Engineer: How does a binder cope with a surface that mixes acidic side chains, exposed backbone and hydrophobic patches? That is the problem at this site on a transcriptional repressor from a Mollicutes bacterium.

The target is: MKYSKQRELILNYVLNSHEHPTADMVYKAVQKDMPNISLGTVYRNLNQLCESNLIRRIILPNKIDRFDKIYQEHCHLYCNNCEEIIDINKDLMLPISDKIKKLTNYEIISHNIVFIGICFECQKEKGR

The starting nanobody is: EVQLVESGGGQVETGGSLRLSCQASGSLLDLKKTAWFRQRPGKEREFVATIRNEGDRTTYGSSVKGRFTISRDNAKSTVYLQMNSLKPEDTAVYYCYAQKSRGFSWGQGTQVTVSS

Predicted structure:
């Protein structure tokens, strides 16, 4: 992948983000350093970074993708009501890939797990 | 990882008041929200109250609304639950919860016992 100042800024924002940013959040953040950057350029660079396995895409029911750094295995909780996302470290759930390998004899190359639920605040709003 | 330590639990008569404290190991400003949950005898853990960092917005469970107040003191890195007009059904272990952008933590809990 060819060096690009734009792509480096986008990558660094995602890697250093405390959130799971959308393309729009990345765009607004990068605009501070590159005022003339287009949203289309941000999308292209995010897609290229995902294809190169430098970041990953979180596919959600609301059809608004989020982007995430790649680090220690973790999965995501998504609130179907307010769309909040949090990380779950898979250390406590360690052997999912191993169990699937044992059950199927497949070599597991990757996985992407999102738990879809209703967060405790949204449960309260629905009388739960 | 944020460490949370609850205190202020104890025994109190019906109609009485208690204030619970939850001390966080870091700045409350680094958290998205903090909350109190409780587990009554033989019941699953249930939501009590939350306070969000942005705008100090609060939300309460229906059984405690109007009687309990969540608040925080950023200088002391402490979240409070003021419990007034206590009832025997408020008897529970109360847990502090904190959520960062990417993770969460639970405290060990503090017992509240409301006698008849």
């Amino acid at each position: 992948m060819k060096y690009s100042k734009q792509r480096e800024l986008i990558l660094n924002y995602v890697l250093n983000s405390h959130e799971h940013p959308t393309a729009d959040m990345v765009y607004k953040a990068v605009q501070k350093d590159m005022p003339n950057i287009s949203l289309g350029t941000v999308y292209r660079n995010l897609n290229q970074l995902c294809e190169s396995n430098l970041i990953r895409r979180i596919i959600l029911p609301n059809k608004i993708d989020r982007f995430d750094k790649i680090y220690q295995e973790h999965c995501h909780l998504y609130c179907n009501n307010c769309e909040e996302i949090i990380d779950i470290n898979k250390d406590l759930m360690l052997p999912i890939s191993d169990k699937i390998k044992k059950l199927t004899n497949y070599e597991i190359i990757s996985h992407n797990i999102v738990f879809i639920g209703i967060c405790f605040e949204c449960q309260k709003e629905k009388g739960r | 990882e944020v460490q949370l330590v609850e205190s202020g639990g104890g025994q109190v008569e019906t109609g009485g008041s208690l204030r619970l404290s939850c001390q966080a190991s870091g700045s409350l400003l680094d958290l998205k929200k903090t909350a109190w949950f409780r587990q009554r005898p033989g019941k699953e853990r249930e939501f009590v109250a939350t306070i969000r960092n942005e705008g100090d917005r609060t939300t309460y469970g229906s059984s405690v609304k109007g009687r309990f107040t969540i608040s925080r003191d950023n200088a002391k890195s402490t979240v409070y639950l003021q419990m007034n007009s206590l009832k025997p059904e408020d008897t529970a272990v109360y847990y502090c919860y904190a959520q960062k952008s990417r993770g969460f933590s639970w405290g060990q809990g503090t017992q509240v016992t409301v006698s008849s």

Analyst: Every structure and binding effect here is computed rather than measured. Numbering runs sequentially along each chain, without an antibody scheme.

Engineer: What happens with binder edits Tyr97 to His and Ser101 to Arg?

Analyst: In CDR3, Tyr97 rests on target Phe120, while Ser101 grazes target residues including His18 and Glu19. The mutant is predicted to bind worse. It has no reliable pose, and neither edit can be blamed alone.

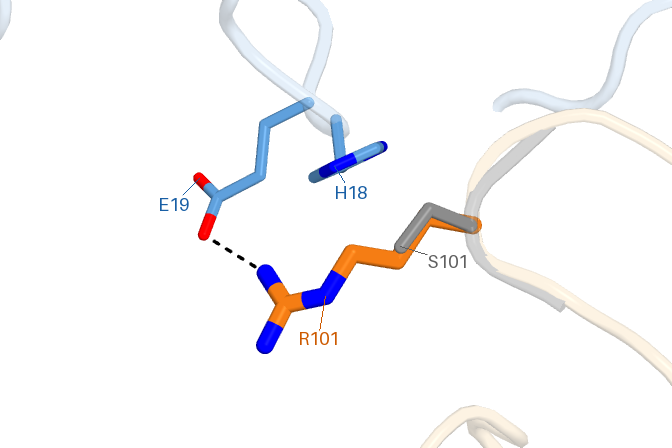
Ser101 to Arg near target His18 and Glu19, with the old side chain gray, the new one orange and target residues blue. Only one of the repeated predictions is pictured each time, with dashes for its possible hydrogen bonds; the text counts only contacts that most of the models share.

Engineer: And Lys32 to Leu with Tyr97 to Arg?

Analyst: Lys32, in CDR1, brushes target Glu19, and Tyr97 meets target Phe120. The pair is predicted to be very harmful. Its placement is uncertain, though losing aromatic packing may contribute.

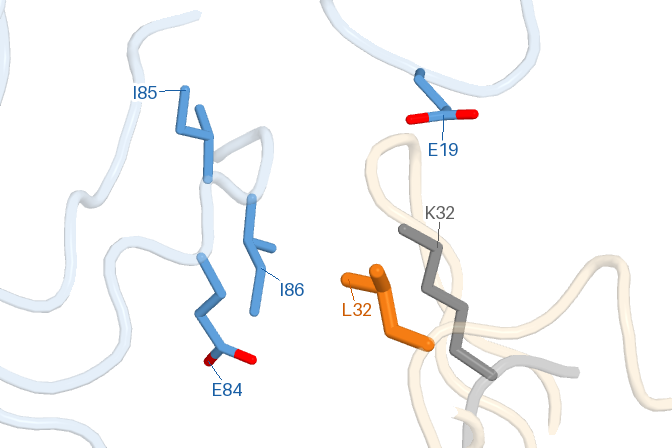
Lys32 to Leu near target Glu19, Glu84, Ile85 and Ile86.

Engineer: What about Gly103 to Glu?

Analyst: This CDR3 glycine just reaches target Asp87. The edit is predicted to be harmful. Without a dependable pose, crowding, backbone strain and charge repulsion are only possibilities.

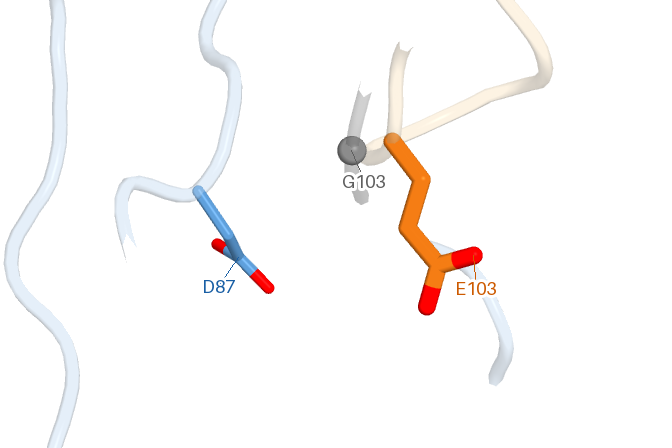
Gly103 to Glu beside target Asp87.

Engineer: Tyr97 to Gln, alone?

Analyst: That replaces the ring lying against target Phe120, and the mutant is predicted to bind far worse. Its contacts are unresolved, but glutamine probably cannot supply the broad surface that suits a neighboring phenylalanine.

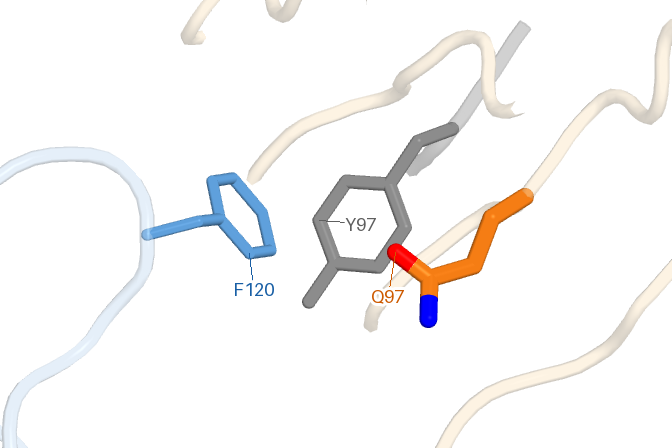
Tyr97 to Gln beside target Phe120.

Engineer: How about Lys33 to Asn and Thr50 to Lys?

Analyst: Lys33, in CDR1, forms salt bridges with target Glu84 and Glu121 and touches Phe120. Thr50, in CDR2, sits against target Glu121. Together the edits are predicted to be very harmful. No clear pose emerges; perhaps the relocated positive charge cannot replace those bridges.

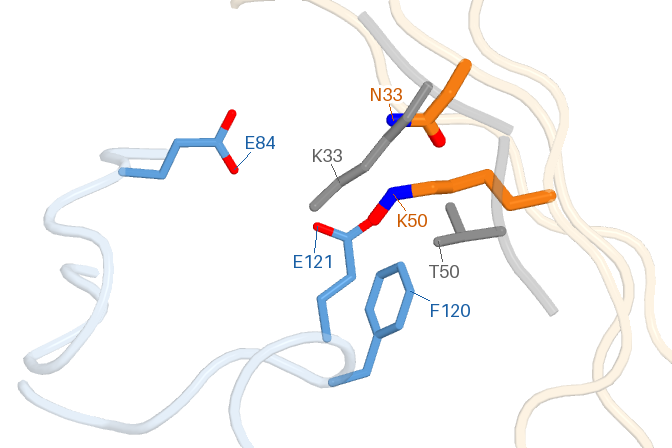
Lys33 to Asn and Thr50 to Lys near target Glu84, Phe120 and Glu121.

Engineer: And Thr50 to Ser with Tyr97 to Thr?

Analyst: The old residues contact target Glu121 and Phe120, respectively. This mutant is predicted to bind much worse. Its geometry is uncertain, but the earlier glutamine result makes the missing ring a suspect.

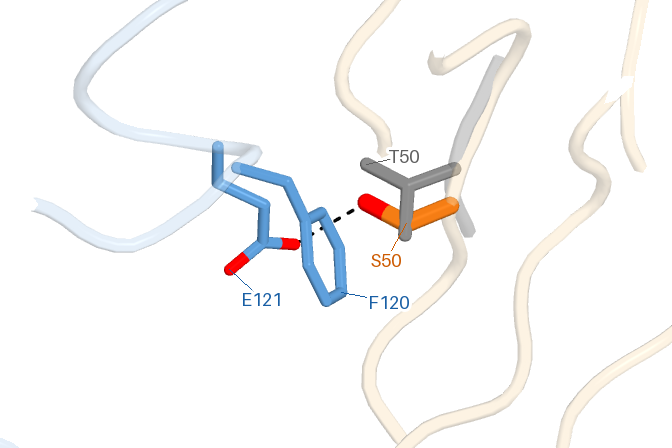
Thr50 to Ser near target Phe120 and Glu121.

Engineer: What of Gly103 to Ala and Phe104 to Tyr?

Analyst: Gly103 skims target Asp87, and its CDR3 neighbor Phe104 leans on target Ile86. The combination is predicted to be harmful. Both edits add bulk, but there is no trustworthy pose to show whether that matters.

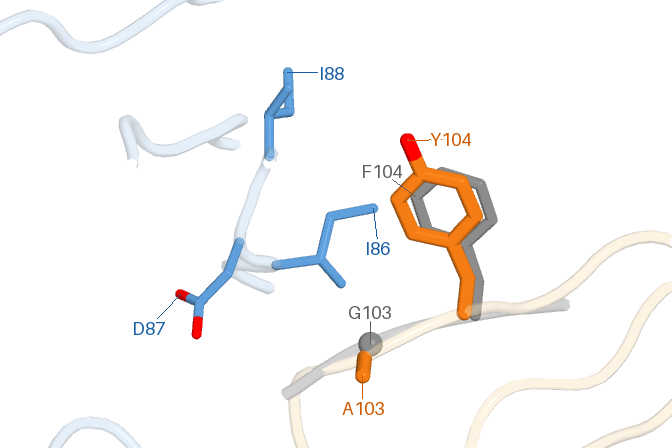
Gly103 to Ala and Phe104 to Tyr near target Ile86, Asp87 and Ile88.

Engineer: Lys33 to Tyr with Arg102 to Thr?

Analyst: Lys33 bridges the two target glutamates. Arg102, in CDR3, pairs with target Asp68 and Asp87 and hydrogen-bonds to the Glu19 backbone. The mutant is predicted to bind far worse, so the start remains the running best. It cannot be placed reliably, but removing two positive charges facing acids is a plausible cause.

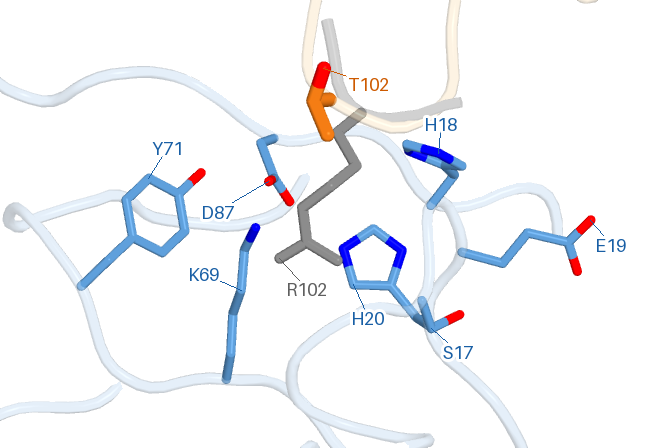
Arg102 to Thr, laid onto the earlier design's pose, near target Glu19, His20, Lys69 and Asp87.

Engineer: What about Gln99 to Glu and Lys100 to Thr?

Analyst: In CDR3, Gln99 hydrogen-bonds to target Glu84 and touches Ile86, while Lys100 has no lasting contact. The pair is predicted to be helpful, and both edits enter the running best. Glu99 keeps the Ile86 contact, Thr100 grazes that residue, and binder Arg102 gains a hydrogen bond to the target's Ser17 backbone. The loop may settle better, despite Glu99 putting a negative charge near Glu84.

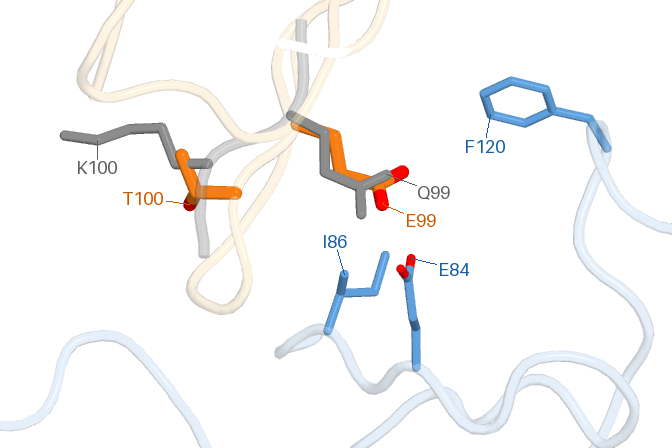
Gln99 to Glu and Lys100 to Thr near target Glu84, Ile86 and Phe120.

Engineer: And Lys33 to Arg with Thr50 to Ser?

Analyst: Both old residues meet target Glu121, with Lys33 also reaching Glu84 and Phe120. The mutant is predicted to bind better and becomes the running best. Arg33 gives up the Glu84 bridge, keeps the Glu121 bridge and lies against target Cys119 and Phe120. Ser50 adds a hydrogen bond to Glu121, and binder Glu99 no longer sits close to Glu84. A better fit around Glu121 may explain the gain, though the edits cannot be separated.

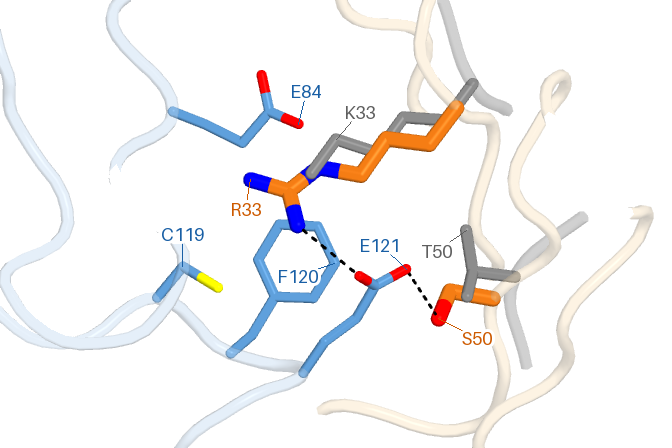
Lys33 to Arg and Thr50 to Ser near target Glu84, Cys119, Phe120 and Glu121.

Engineer: What does Thr58 to Tyr do?

Analyst: Thr58, in CDR2, makes no persistent target contact. The edit is predicted to be harmless, with no real gain, and is not kept. Tyrosine does not engage the target either, which probably explains it.

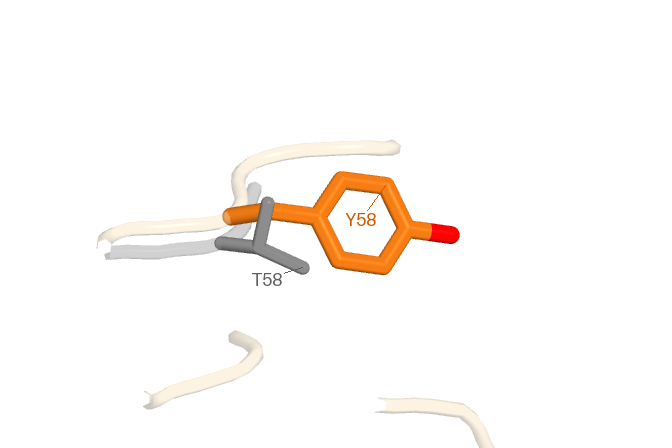
Thr58 to Tyr, with no target residue close enough to draw.

Engineer: And Lys32 to Arg?

Analyst: In the running best, Lys32 lies against target Glu84 and forms a salt bridge with it. The edit is predicted to be helpful and is carried forward. Arg32 keeps the packing but trades the bridge for a hydrogen bond to the target's Ile85 backbone, while binder Ser101 gains one to the target's His18 backbone. Arginine's longer reach and extra hydrogen-bond donors likely suit this strand.

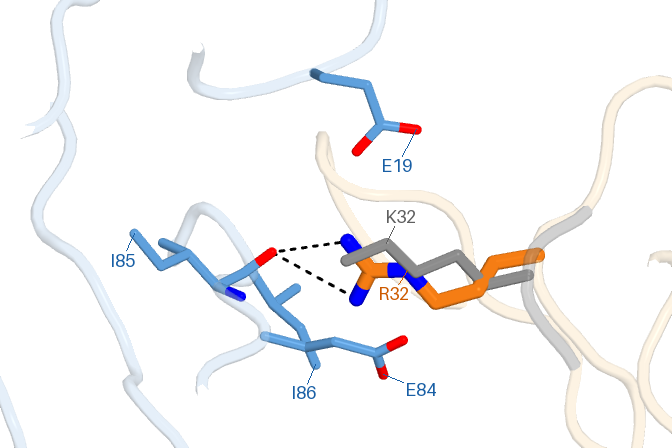
Lys32 to Arg near target Glu19, Glu84, Ile85 and Ile86.

Engineer: How about Thr59 to Leu with Glu99 to Tyr?

Analyst: Thr59, in CDR2, touches target Lys124, and Glu99 rests on target Ile86 near Glu84. The mutant is predicted to bind far worse. Leu59 shifts to target Glu121, while Tyr99 hydrogen-bonds to Glu84 and reaches target Phe120. Binder Arg33 gains a Glu84 bridge but leaves Phe120, and Arg32 loses its backbone bond. The larger side chains may displace more valuable contacts than they add.

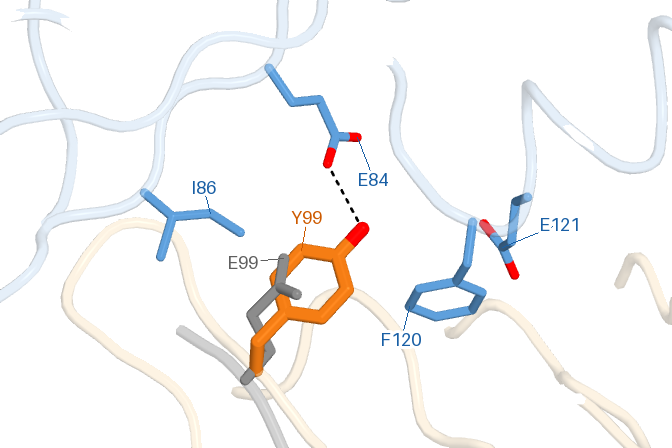
Glu99 to Tyr near target Glu84, Ile86, Phe120 and Glu121.

Engineer: Arg32 to Tyr and Thr59 to Asn?

Analyst: Arg32 holds the target's Ile85 backbone, and Thr59 meets target Lys124. These edits are predicted to be very harmful. Both replacements make only glancing contacts, and binder Arg102 loses its bond to target Ser17. Those combined losses probably account for it.

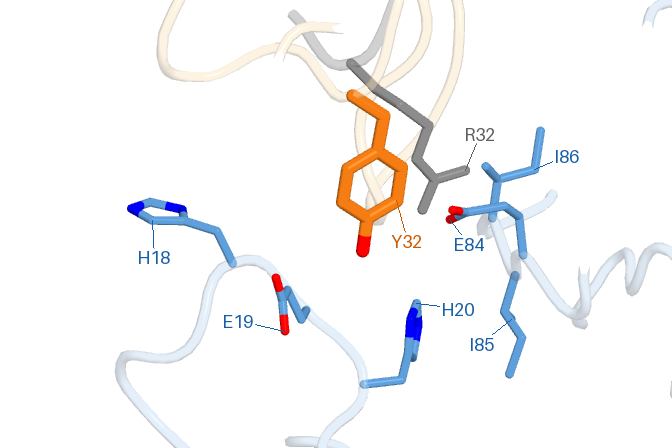
Arg32 to Tyr near target His18, Glu19, Glu84, Ile85 and Ile86.

Engineer: What about Arg52 to Lys with Ser101 to Arg?

Analyst: Arg52, in CDR2, bridges target Glu84 and Glu121. Ser101 hydrogen-bonds to the target backbone at His18 and Asp87. This mutant is predicted to bind much worse. Lys52 bridges only Glu121, and Arg101 lies on target Glu19 without either backbone bond. Added positive charge apparently cannot replace that geometry.

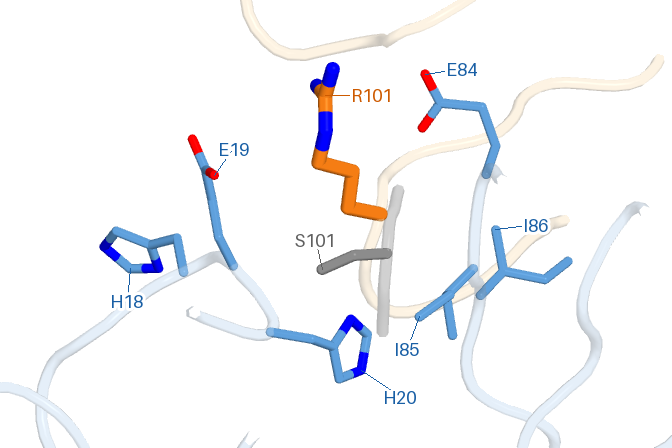
Ser101 to Arg near target His18, Glu19, His20 and Glu84.

Engineer: And returning Glu99 to Gln?

Analyst: Glu99 touches target Ile86, close to the like charge of Glu84. The reversal is predicted to be harmful. Gln99 keeps the Ile86 contact, binder Phe104 gains one, and binder Arg33 gains a Glu84 bridge. These contacts do not explain the result.

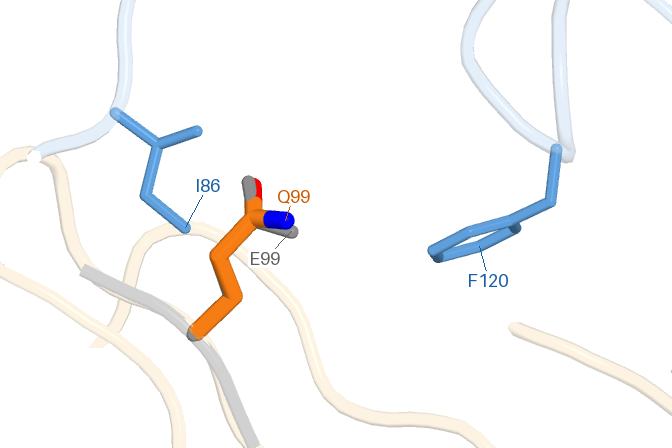
Glu99 to Gln near target Ile86 and Phe120.

Engineer: What of Thr100 to Asp with Arg102 to His?

Analyst: Thr100 brushes target Ile86. Arg102 bridges target Asp68 and Asp87 and hydrogen-bonds to Ser17, Glu19 and His20. The pair is predicted to be very harmful. Asp100 still only grazes Ile86. His102 touches target His18 and hydrogen-bonds to Ser17 and Asp87, but both salt bridges vanish. A shorter, mostly neutral histidine likely serves this acidic spot poorly, although Asp100 may contribute.

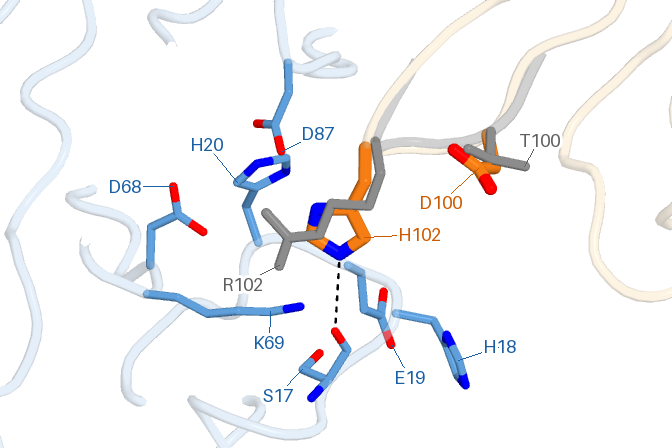
Thr100 to Asp and Arg102 to His near target Ser17, His18, Asp68 and Asp87.

Engineer: Which design comes out best overall?

Analyst: The one carrying Lys32 to Arg, Lys33 to Arg, Thr50 to Ser, Gln99 to Glu and Lys100 to Thr. It is predicted to bind far better than the start, with moderate confidence in the modelled interface.

Its sequence is: EVQLVESGGGQVETGGSLRLSCQASGSLLDLRRTAWFRQRPGKEREFVASIRNEGDRTTYGSSVKGRFTISRDNAKSTVYLQMNSLKPEDTAVYYCYAETSRGFSWGQGTQVTVSS

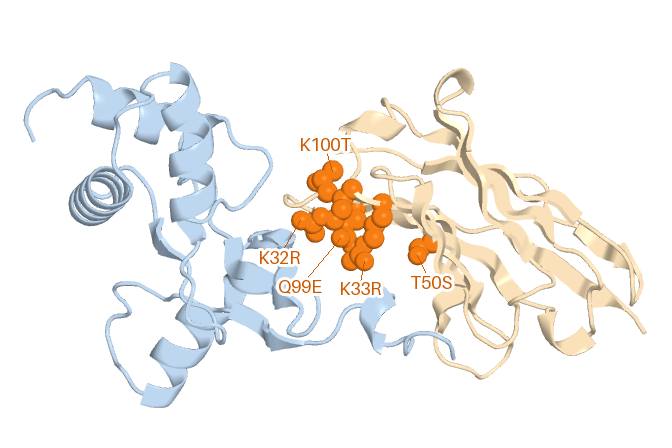
The whole final complex, with the target pale blue, the binder pale orange and side chains that differ from the start as orange spheres.

Engineer: So what does this target want from a binder?

Analyst: The predictions favor well-placed arginines: binder Arg32 at the target's Ile85 backbone, Arg33 at Glu121, Arg52 between Glu84 and Glu121, and Arg102 between Asp68 and Asp87. Around target Phe120 they favor aromatic packing from binder Tyr97, alongside the untested framework residues Phe37 and Phe47. Small polar residues at binder positions 50 and 101 supply hydrogen bonds, and position 99 prefers glutamate to glutamine for unclear reasons.

They argue against removing the binder's Tyr97 ring, enlarging Gly103, or adding bulk and charge at the expense of backbone hydrogen bonds. The evidence is cleanest at binder positions 32, 97, 99 and 103, where single edits isolate the effect.